# Mutating a minibinder against a DUF2513 domain-containing protein

The target was a DUF2513 domain-containing protein from Bacillota, or possibly one domain of it: MSVTKENLDRVLAYLPYFQDQETEKFEVSSVSMAGPYIYAEQVVKFLKTLHEEGLIIDFDWHGWGQESIRYFTDRELIESADLETVQKLFSTIVKAEKITNGVLAEMITKGVIVDLLLRLSQLRNEMQKG

The starting design was a 91-residue minibinder: NDNEAEDDANWGLFLLQLSMLLAVGMDDPTEEELRRFRRDLRGLVASQSDRRAEALLEAALQSVRKLGMDPRVYRTIAEVRREHRARVAAQ

Predicted complex (target, then binder):
């Protein structure tokens, strides 16, 4: 099922929230970083929006692990990712967070969520040109 | 350990790698899958500073308890943690 421009617009509404470095996105109860990581309400809503708007897809994210690590290590690769790749990267983060608390927090802290949203904005605008 | 700053910079990637390893525990792992998990977990632990290795192993145990994984996965993590603690104590 195709993701629409309207789906992307609802997800992209969160870009300013994640760009605002003064807003706390999560709390950690331990200095050891073992958690628990407790996410702000807006982060939880963002995850729900990702699911509802078709950005979370069912695929073999474990088998794609080496590729996802490439993108998270060499983040310039995100700048040219196609829509399906952006969906896979969001899906990998969300699925991994369900297993290991804190994956999402680290992706927020490192700016990966902003990178993905910025790429998504470019992709959405390319849909308008057609 | 001496590379703690580098470990901090890569912590998210290590948690992601841990999630990928632990996924094997969600679907009744075979003995071969458990051996691969043990090997890969040992490798991931060995790539960390001592403090980060302990945090990673604690995160793994928390995940196994939360998700109710196969007890063999828990035992494997506990084994790797005992080995790690023994190495640290011998320094």
């Amino acid at each position: 099922m195709s993701v629409t421009k309207e789906n992307l617009d609802r997800v992209l509404a969160y870009l300013p929230y994640f760009q605002d470095q003064e807003t706390e996105k999560f709390e950690v109860s331990s200095v050891s970083m073992a958690g628990p990581y407790i996410y702000a309400e807006q982060v939880v809503k963002f995850l729900k929006t990702l699911h509802e708007e078709g950005l979370i897809i069912d695929f073999d994210w474990h088998g794609w692990g080496q590729e996802s690590i490439r993108y998270f290590t060499d983040r310039e690769l995100i700048e040219s990712a196609d829509l399906e790749t952006v969906q896979k990267l969001f899906s990998t983060i969300v699925k991994a967070e369900k297993i290991t608390n804190g994956v999402l927090a680290e992706m927020i802290t490192k700016g990966v969520i902003v990178d993905l949203l910025l790429r998504l904005s470019q992709l959405r605008n390319e849909m308008q040109k057609g | 350990n001496d590379n703690e700053a580098e470990d901090d910079a890569n912590w998210g990637l290590f948690l992601l790698q841990l999630s990928m390893l632990l996924a094997v525990g969600m679907d009744d792992p075979t003995e071969e899958e458990l051996r691969r998990f043990r090997r890969d977990l040992r490798g991931l632990v060995a790539s960390q500073s001592d403090r980060r290795a302990e945090a990673l192993l604690e995160a793994a145990l928390q995940s196994v308890r939360k998700l109710g994984m196969d007890p063999r996965v828990y035992r494997t993590i506990a084994e790797v943690r005992r080995e790690h603690r023994a190495r640290v104590a011998a320094q």

The site centered on target residues A96 to G102, where a helix ran into a loop. It also took in the target's W61, H62, G65, I69 and F72, along with M33, A34, E106 and K110. Binder helix 1 supplied most of the contacts, while helix 3 reached target A34 and I99.

All structures and binding outcomes here were predicted computationally, not measured. Each variant was made from the current lead, initially the starting design, and compared with it.

## 1. L18Y

L18Y came out behind in the prediction. In binder helix 1, leucine and tyrosine alike only grazed target T100. Elsewhere, binder A23 gained packing against target W61, and binder D27 a hydrogen bond to target H62, so the contacts did not explain the setback.

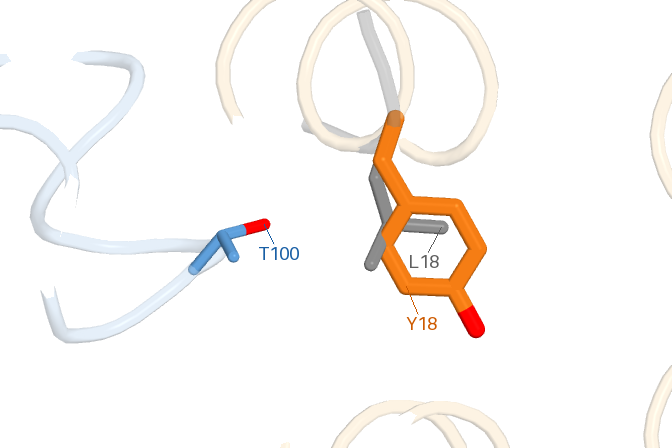
L18Y beside target T100, with the old side chain gray, the new one orange and the target residue blue. The close-ups each come from a single predicted structure, whose polar contacts are dashed; the description keeps to bonds found in a majority of the models.

## 2. W11H and S19V

Together, W11H and S19V were predicted to be severely damaging. In helix 1, W11 had rested against target M33 and E106, while S19 fitted against target A96 and I99 and hydrogen-bonded to T100 and the A96 backbone. The variant could not be placed reliably. Histidine offers less surface than tryptophan, and valine trades a hydroxyl for branched bulk, so either mutation could have been responsible.

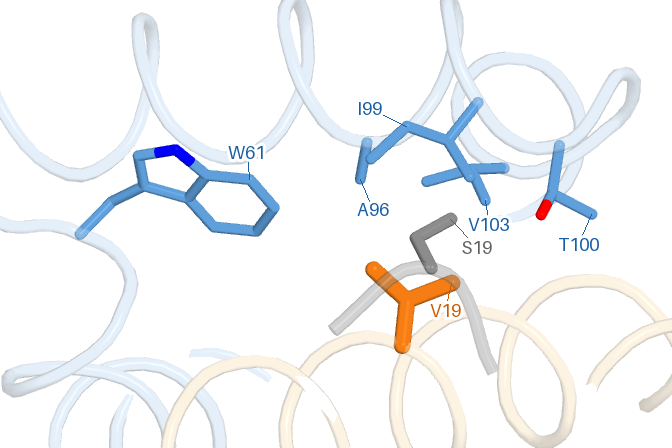
S19V among target W61, A96, I99, T100 and V103.

## 3. S19R

The calculation strongly disfavored S19R. Serine's close fit against target A96, I99 and T100 gave way to an uncertain binding arrangement. This single mutation implicated position 19 directly: a long, charged side chain probably could not fit there.

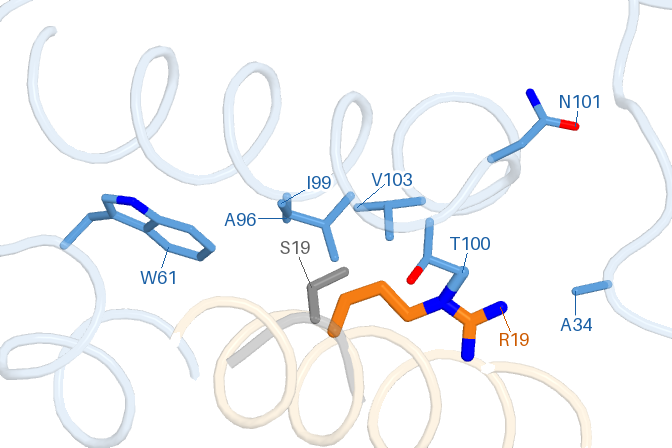
S19R with nearby target residues, including W61, A96, I99 and T100.

## 4. L67M

L67M made the design less likely to bind, by the model. The helix 3 leucine had leaned on target I99, whereas methionine only brushed target K98. Binder L13 also lost its packing against target F72. Leucine's branched tip apparently suited I99 better than a flexible, unbranched chain did.

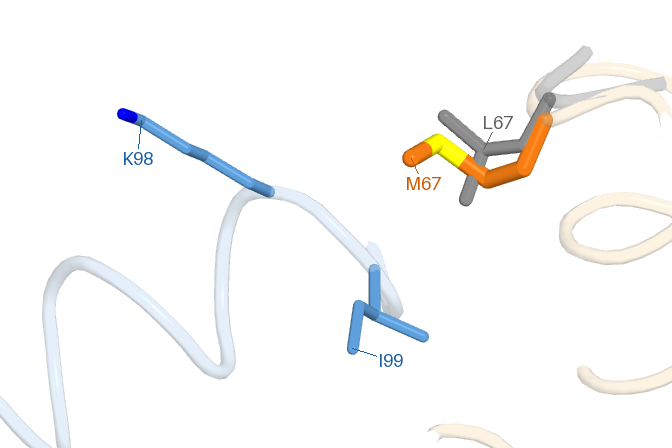
L67M beside target K98 and I99.

## 5. L16S

L16S fell far behind in the prediction. The helix 1 leucine had lain against target F72, and with serine no dependable complex emerged. A small polar group was probably a poor substitute for the hydrocarbon covering that aromatic ring.

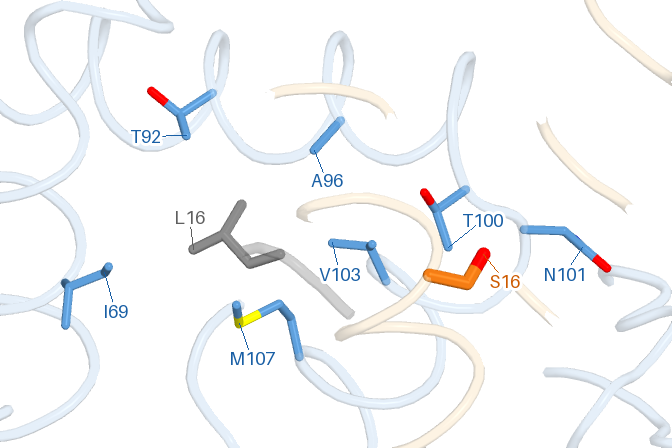
L16S laid onto the earlier design's pose, with target residues including I69, T92, A96, V103 and M107.

## 6. S63Q

S63Q was heavily disfavored by the calculation. In helix 3, glutamine kept serine's hydrogen bond to the target I99 backbone and added packing against that residue, while binder A23 gained contact with target W61. These contacts did not account for the result, though accommodating a longer polar chain may have carried a cost.

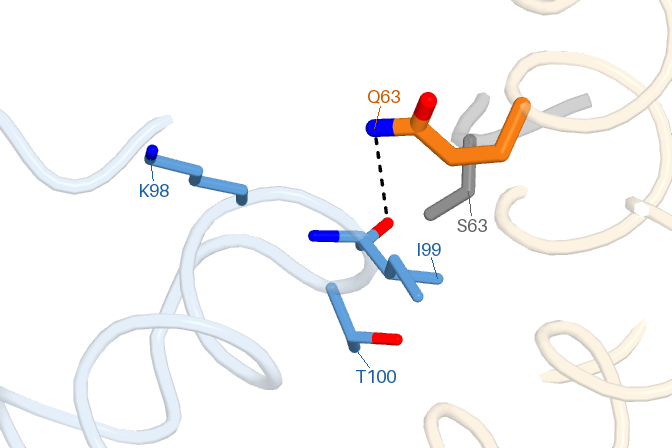
S63Q beside target K98, I99 and T100.

## 7. K66R

K66R was predicted to be advantageous and became the current lead. The helix 3 lysine had only skimmed target K98 and I99, but arginine hydrogen-bonded to their backbones. Carbonyl oxygens at the end of a helix often lack partners within it, and arginine's broad guanidinium group can donate to neighboring carbonyls at once. Such capping plausibly explained the gain.

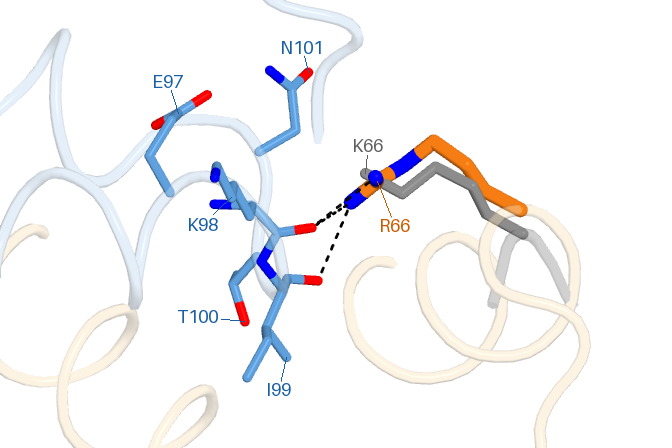
K66R beside target E97, K98, I99, T100 and N101.

## 8. L22Y

With L22Y, the design was far less likely to bind, by the model. The helix 1 leucine had formed part of the hydrophobic cover around target I99, and the tyrosine variant had no trustworthy placement. Its rigid ring and polar tip may have been too much for that space.

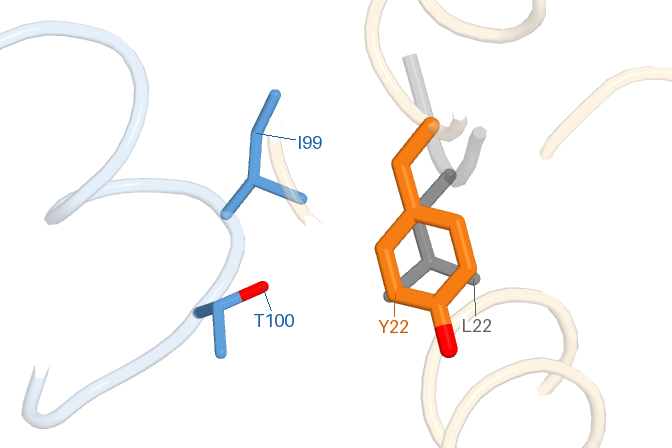
L22Y beside target I99 and T100.

## 9. L15I and S19F

The pair L15I and S19F came out far behind in the prediction. Binder L15 had lain over target T100 and G102. In the current lead, binder S19 nestled among target W61, A96 and I99, with hydrogen bonds to A96 and T100. The variant yielded no convincing complex. Crowding by phenylalanine would agree with S19R, although isoleucine's different branching could also have contributed.

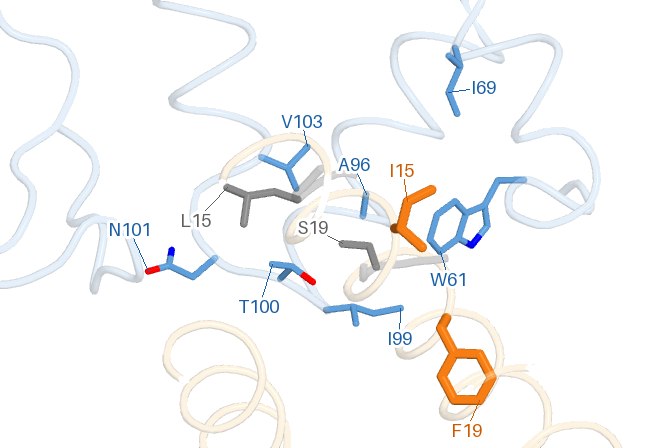
S19F and L15I laid onto the earlier design's pose, with target residues including W61, A96, I99 and T100.

## 10. G12Y

G12Y was disfavored by the calculation. The helix 1 glycine had scarcely reached target E106. Tyrosine spread across target E106, M107, K110 and V112 and hydrogen-bonded to the F72 backbone. The added contacts left the outcome unexplained, showing that a larger footprint need not improve a prediction.

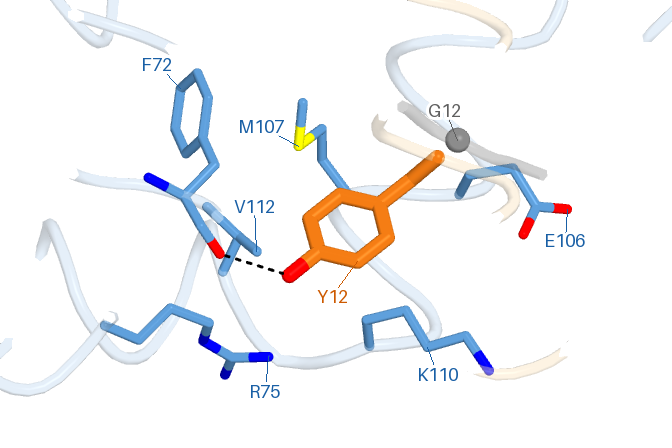
G12Y among target F72, R75, E106, M107, K110 and V112.

## 11. L67A

L67A was predicted to be highly damaging. Alanine gave up leucine's packing against target I99, and binder R66 lost its hydrogen bonds to the target K98 and I99 backbones. Taken with L67M, this suggested that leucine's reach and shape both mattered, perhaps partly by holding helix 3 where its neighbor could bond.

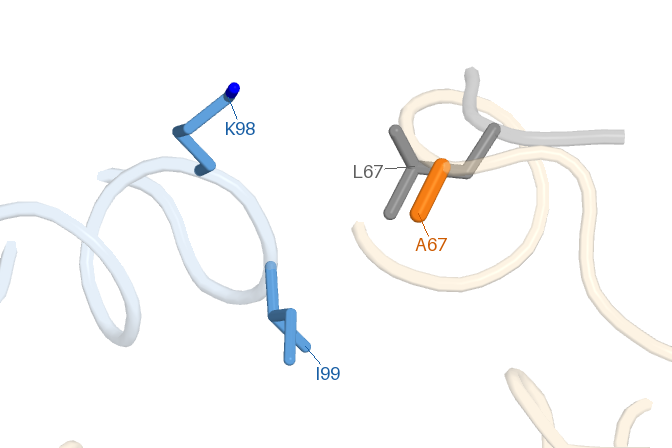
L67A near target K98 and I99.

## 12. L22V and A59L

Combining L22V with A59L put the variant behind in the prediction. Valine retained the contact of binder position 22 with target I99. In helix 3, A59 had grazed target A34, whereas leucine pressed against both A34 and T100. Binder L15, A23 and S63 also gained packing against target V103, W61 and I99, respectively. The contacts offered no clear cause, and neither mutation could be blamed alone.

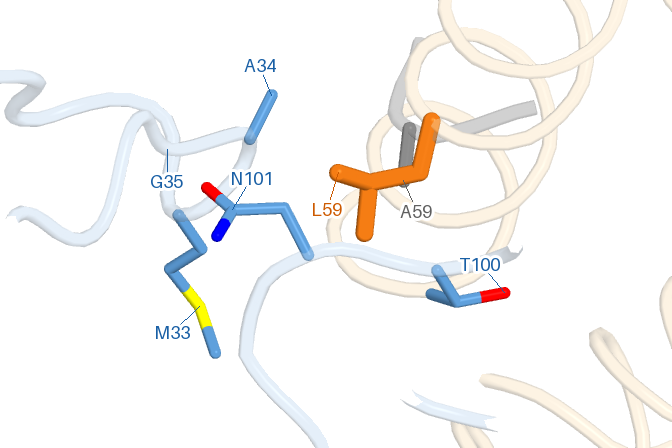
A59L among target M33, A34, G35, T100 and N101.

## 13. A23L

A23L was predicted to be tolerated, with about the same outcome as the current lead, and was not kept. The helix 1 alanine had touched target H62, and leucine extended this to target W61 and I99. There appeared to be room here, but little reward for filling it.

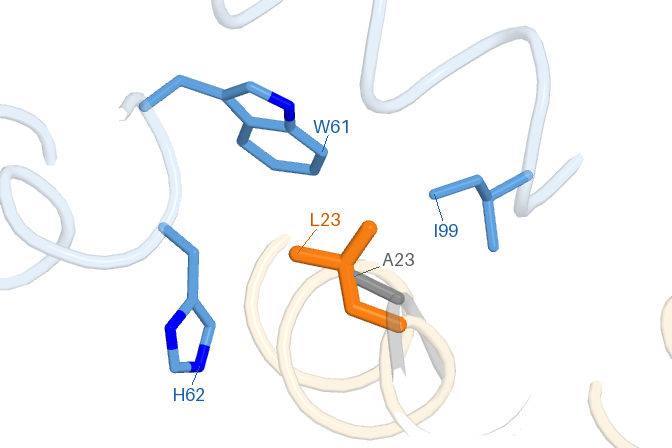
A23L beside target W61, H62 and I99.

## 14. S19A and Q48M

S19A with Q48M came out ahead in the prediction, and both joined K66R in the current lead. Alanine stayed against target A96 and I99 and kept the hydrogen bond from its own backbone to target T100. Serine's other hydrogen bonds and its contact with target W61 disappeared, so the hydroxyl was apparently dispensable.

Binder position 48, in a loop, made no lasting target contact before or after. Alanine's small size and preference for helices made it a plausible source of the gain, but the mutations were not tested separately.

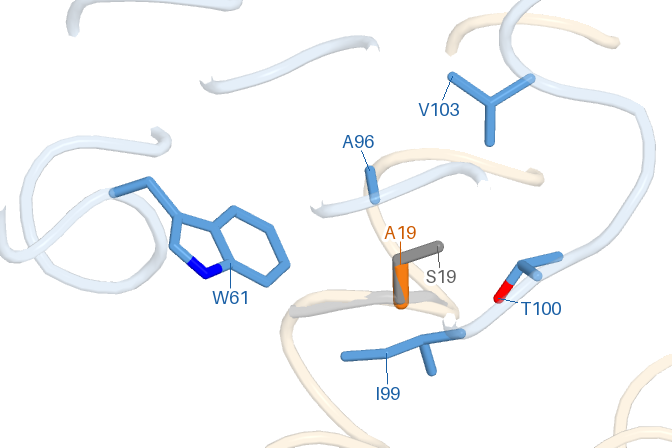
S19A among target W61, A96, I99, T100 and V103.

## 15. L13N and A19L

The calculation strongly disfavored L13N with A19L. Binder L13 had lightly touched target F72, T73 and K110, while binder A19 sat against target A96, I99 and T100. No reliable arrangement remained. Leucine probably overfilled position 19, consistent with the other enlargements there, though asparagine might also have destabilized helix 1.

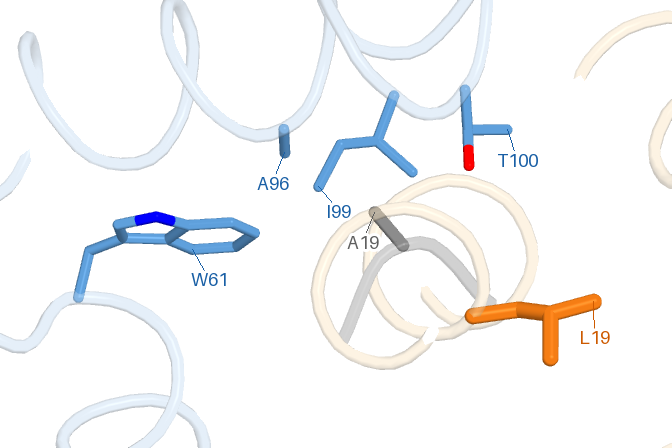
A19L laid onto the earlier design's pose, with target W61, A96, I99 and T100.

## 16. D50P and V64A

D50P and V64A together left the prediction essentially level and were not carried forward. Neither helix 3 position engaged the target steadily before or after mutation, which probably explained the tolerance.

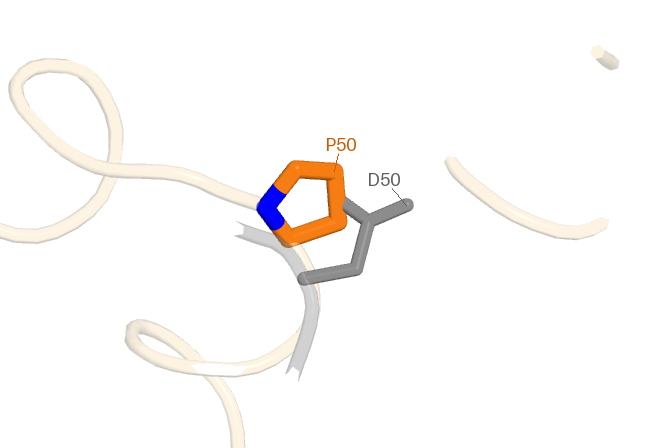
D50P, with no target residue close enough to be drawn.

## 17. L16A

L16A left the design much less likely to bind, by the model. Leucine's contact with target F72 vanished, and alanine found no stable partner. The binder shifted, and its W11 lost a hydrogen bond to target Y37. Because alanine is nonpolar and suits helices, this result and L16S pointed to lost hydrophobic bulk as their shared problem.

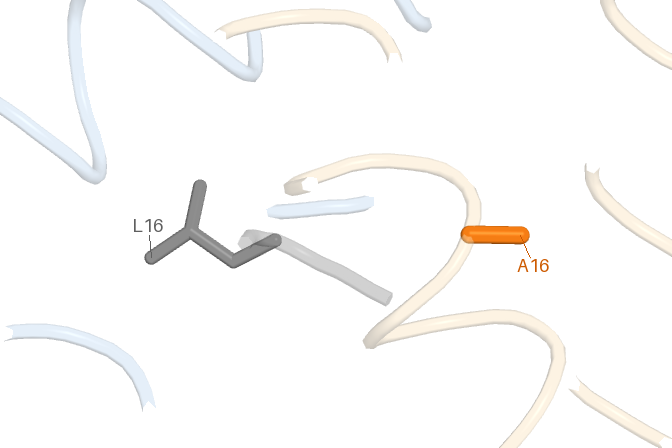
L16A with the old binder laid onto the new pose and no target residue close enough to be drawn.

## 18. L15D and L18I

L15D combined with L18I was predicted to be very damaging. Binder L15 had covered target T100 and G102, while binder L18 had only brushed T100. The variant's position on the target was uncertain. Burying aspartate's charge against that loop was a likely cost, but its effect was not separated from that of L18I.

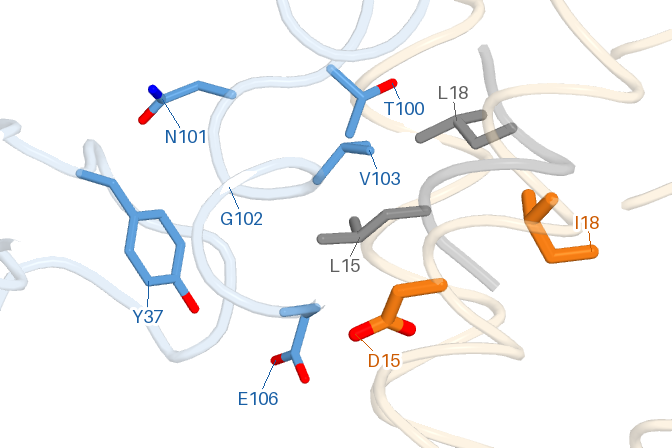
L15D and L18I with target Y37, T100, N101, G102, V103 and E106.

## 19. E6A and A53G

E6A with A53G was predicted to be tolerated without appreciable gain, so the current lead stood. Position 6 in helix 1 and position 53 in helix 3 had no persistent target contacts in either form, consistent with the neutral result.

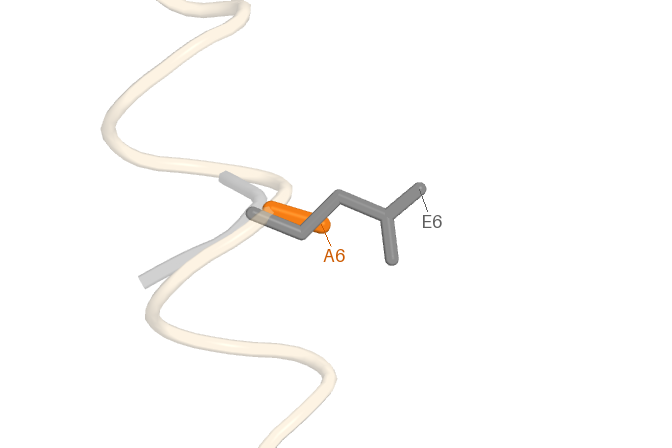
E6A, with no target residue near enough to be shown.

## The final design and what the target wants

The best design came from variant 14, carried S19A, Q48M and K66R, and finished far ahead of the start in the prediction, with a confidently modelled interface.

Its sequence was: NDNEAEDDANWGLFLLQLAMLLAVGMDDPTEEELRRFRRDLRGLVASMSDRRAEALLEAALQSVRRLGMDPRVYRTIAEVRREHRARVAAQ

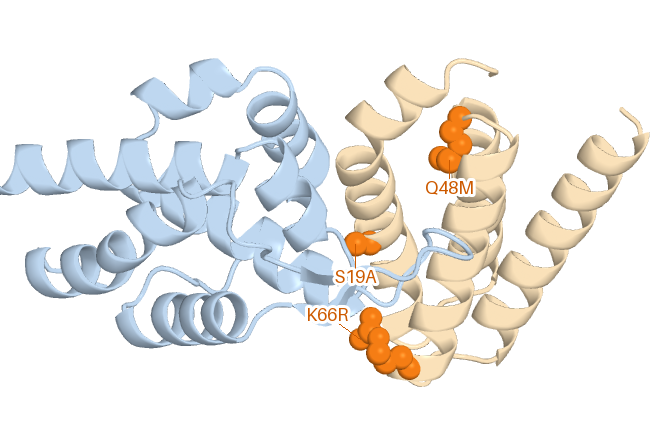
The whole final complex, with the target pale blue, the binder pale orange and side chains that differ from the start as orange spheres.

The predictions favored a largely hydrophobic face on binder helix 1, with L16 against target F72, L15 over target T100 and G102, and L22 against target I99. Within that face, position 19 did well only when small, as alanine or serine. Binder W11, Q17, M20 and A23 extended the face, and binder R52 and E58 met target M33 and A34, although most of these were never mutated.

On helix 3, the predictions favored leucine at 67 against target I99, a short serine at 63 bonding to the I99 backbone, and arginine at 66 bonding to the K98 and I99 backbones.

They disfavored shrinking binder position 16 or 67, enlarging 19 or 63, methionine at 67, and tyrosine at 12, 18 or 22. A charge at 15 was also suspect, on the evidence of a paired mutation. Extra contact alone brought no predicted benefit; what the calculation favored was a close nonpolar fit around target I99 and F72, supported by hydrogen bonds to the exposed backbone at K98 and I99.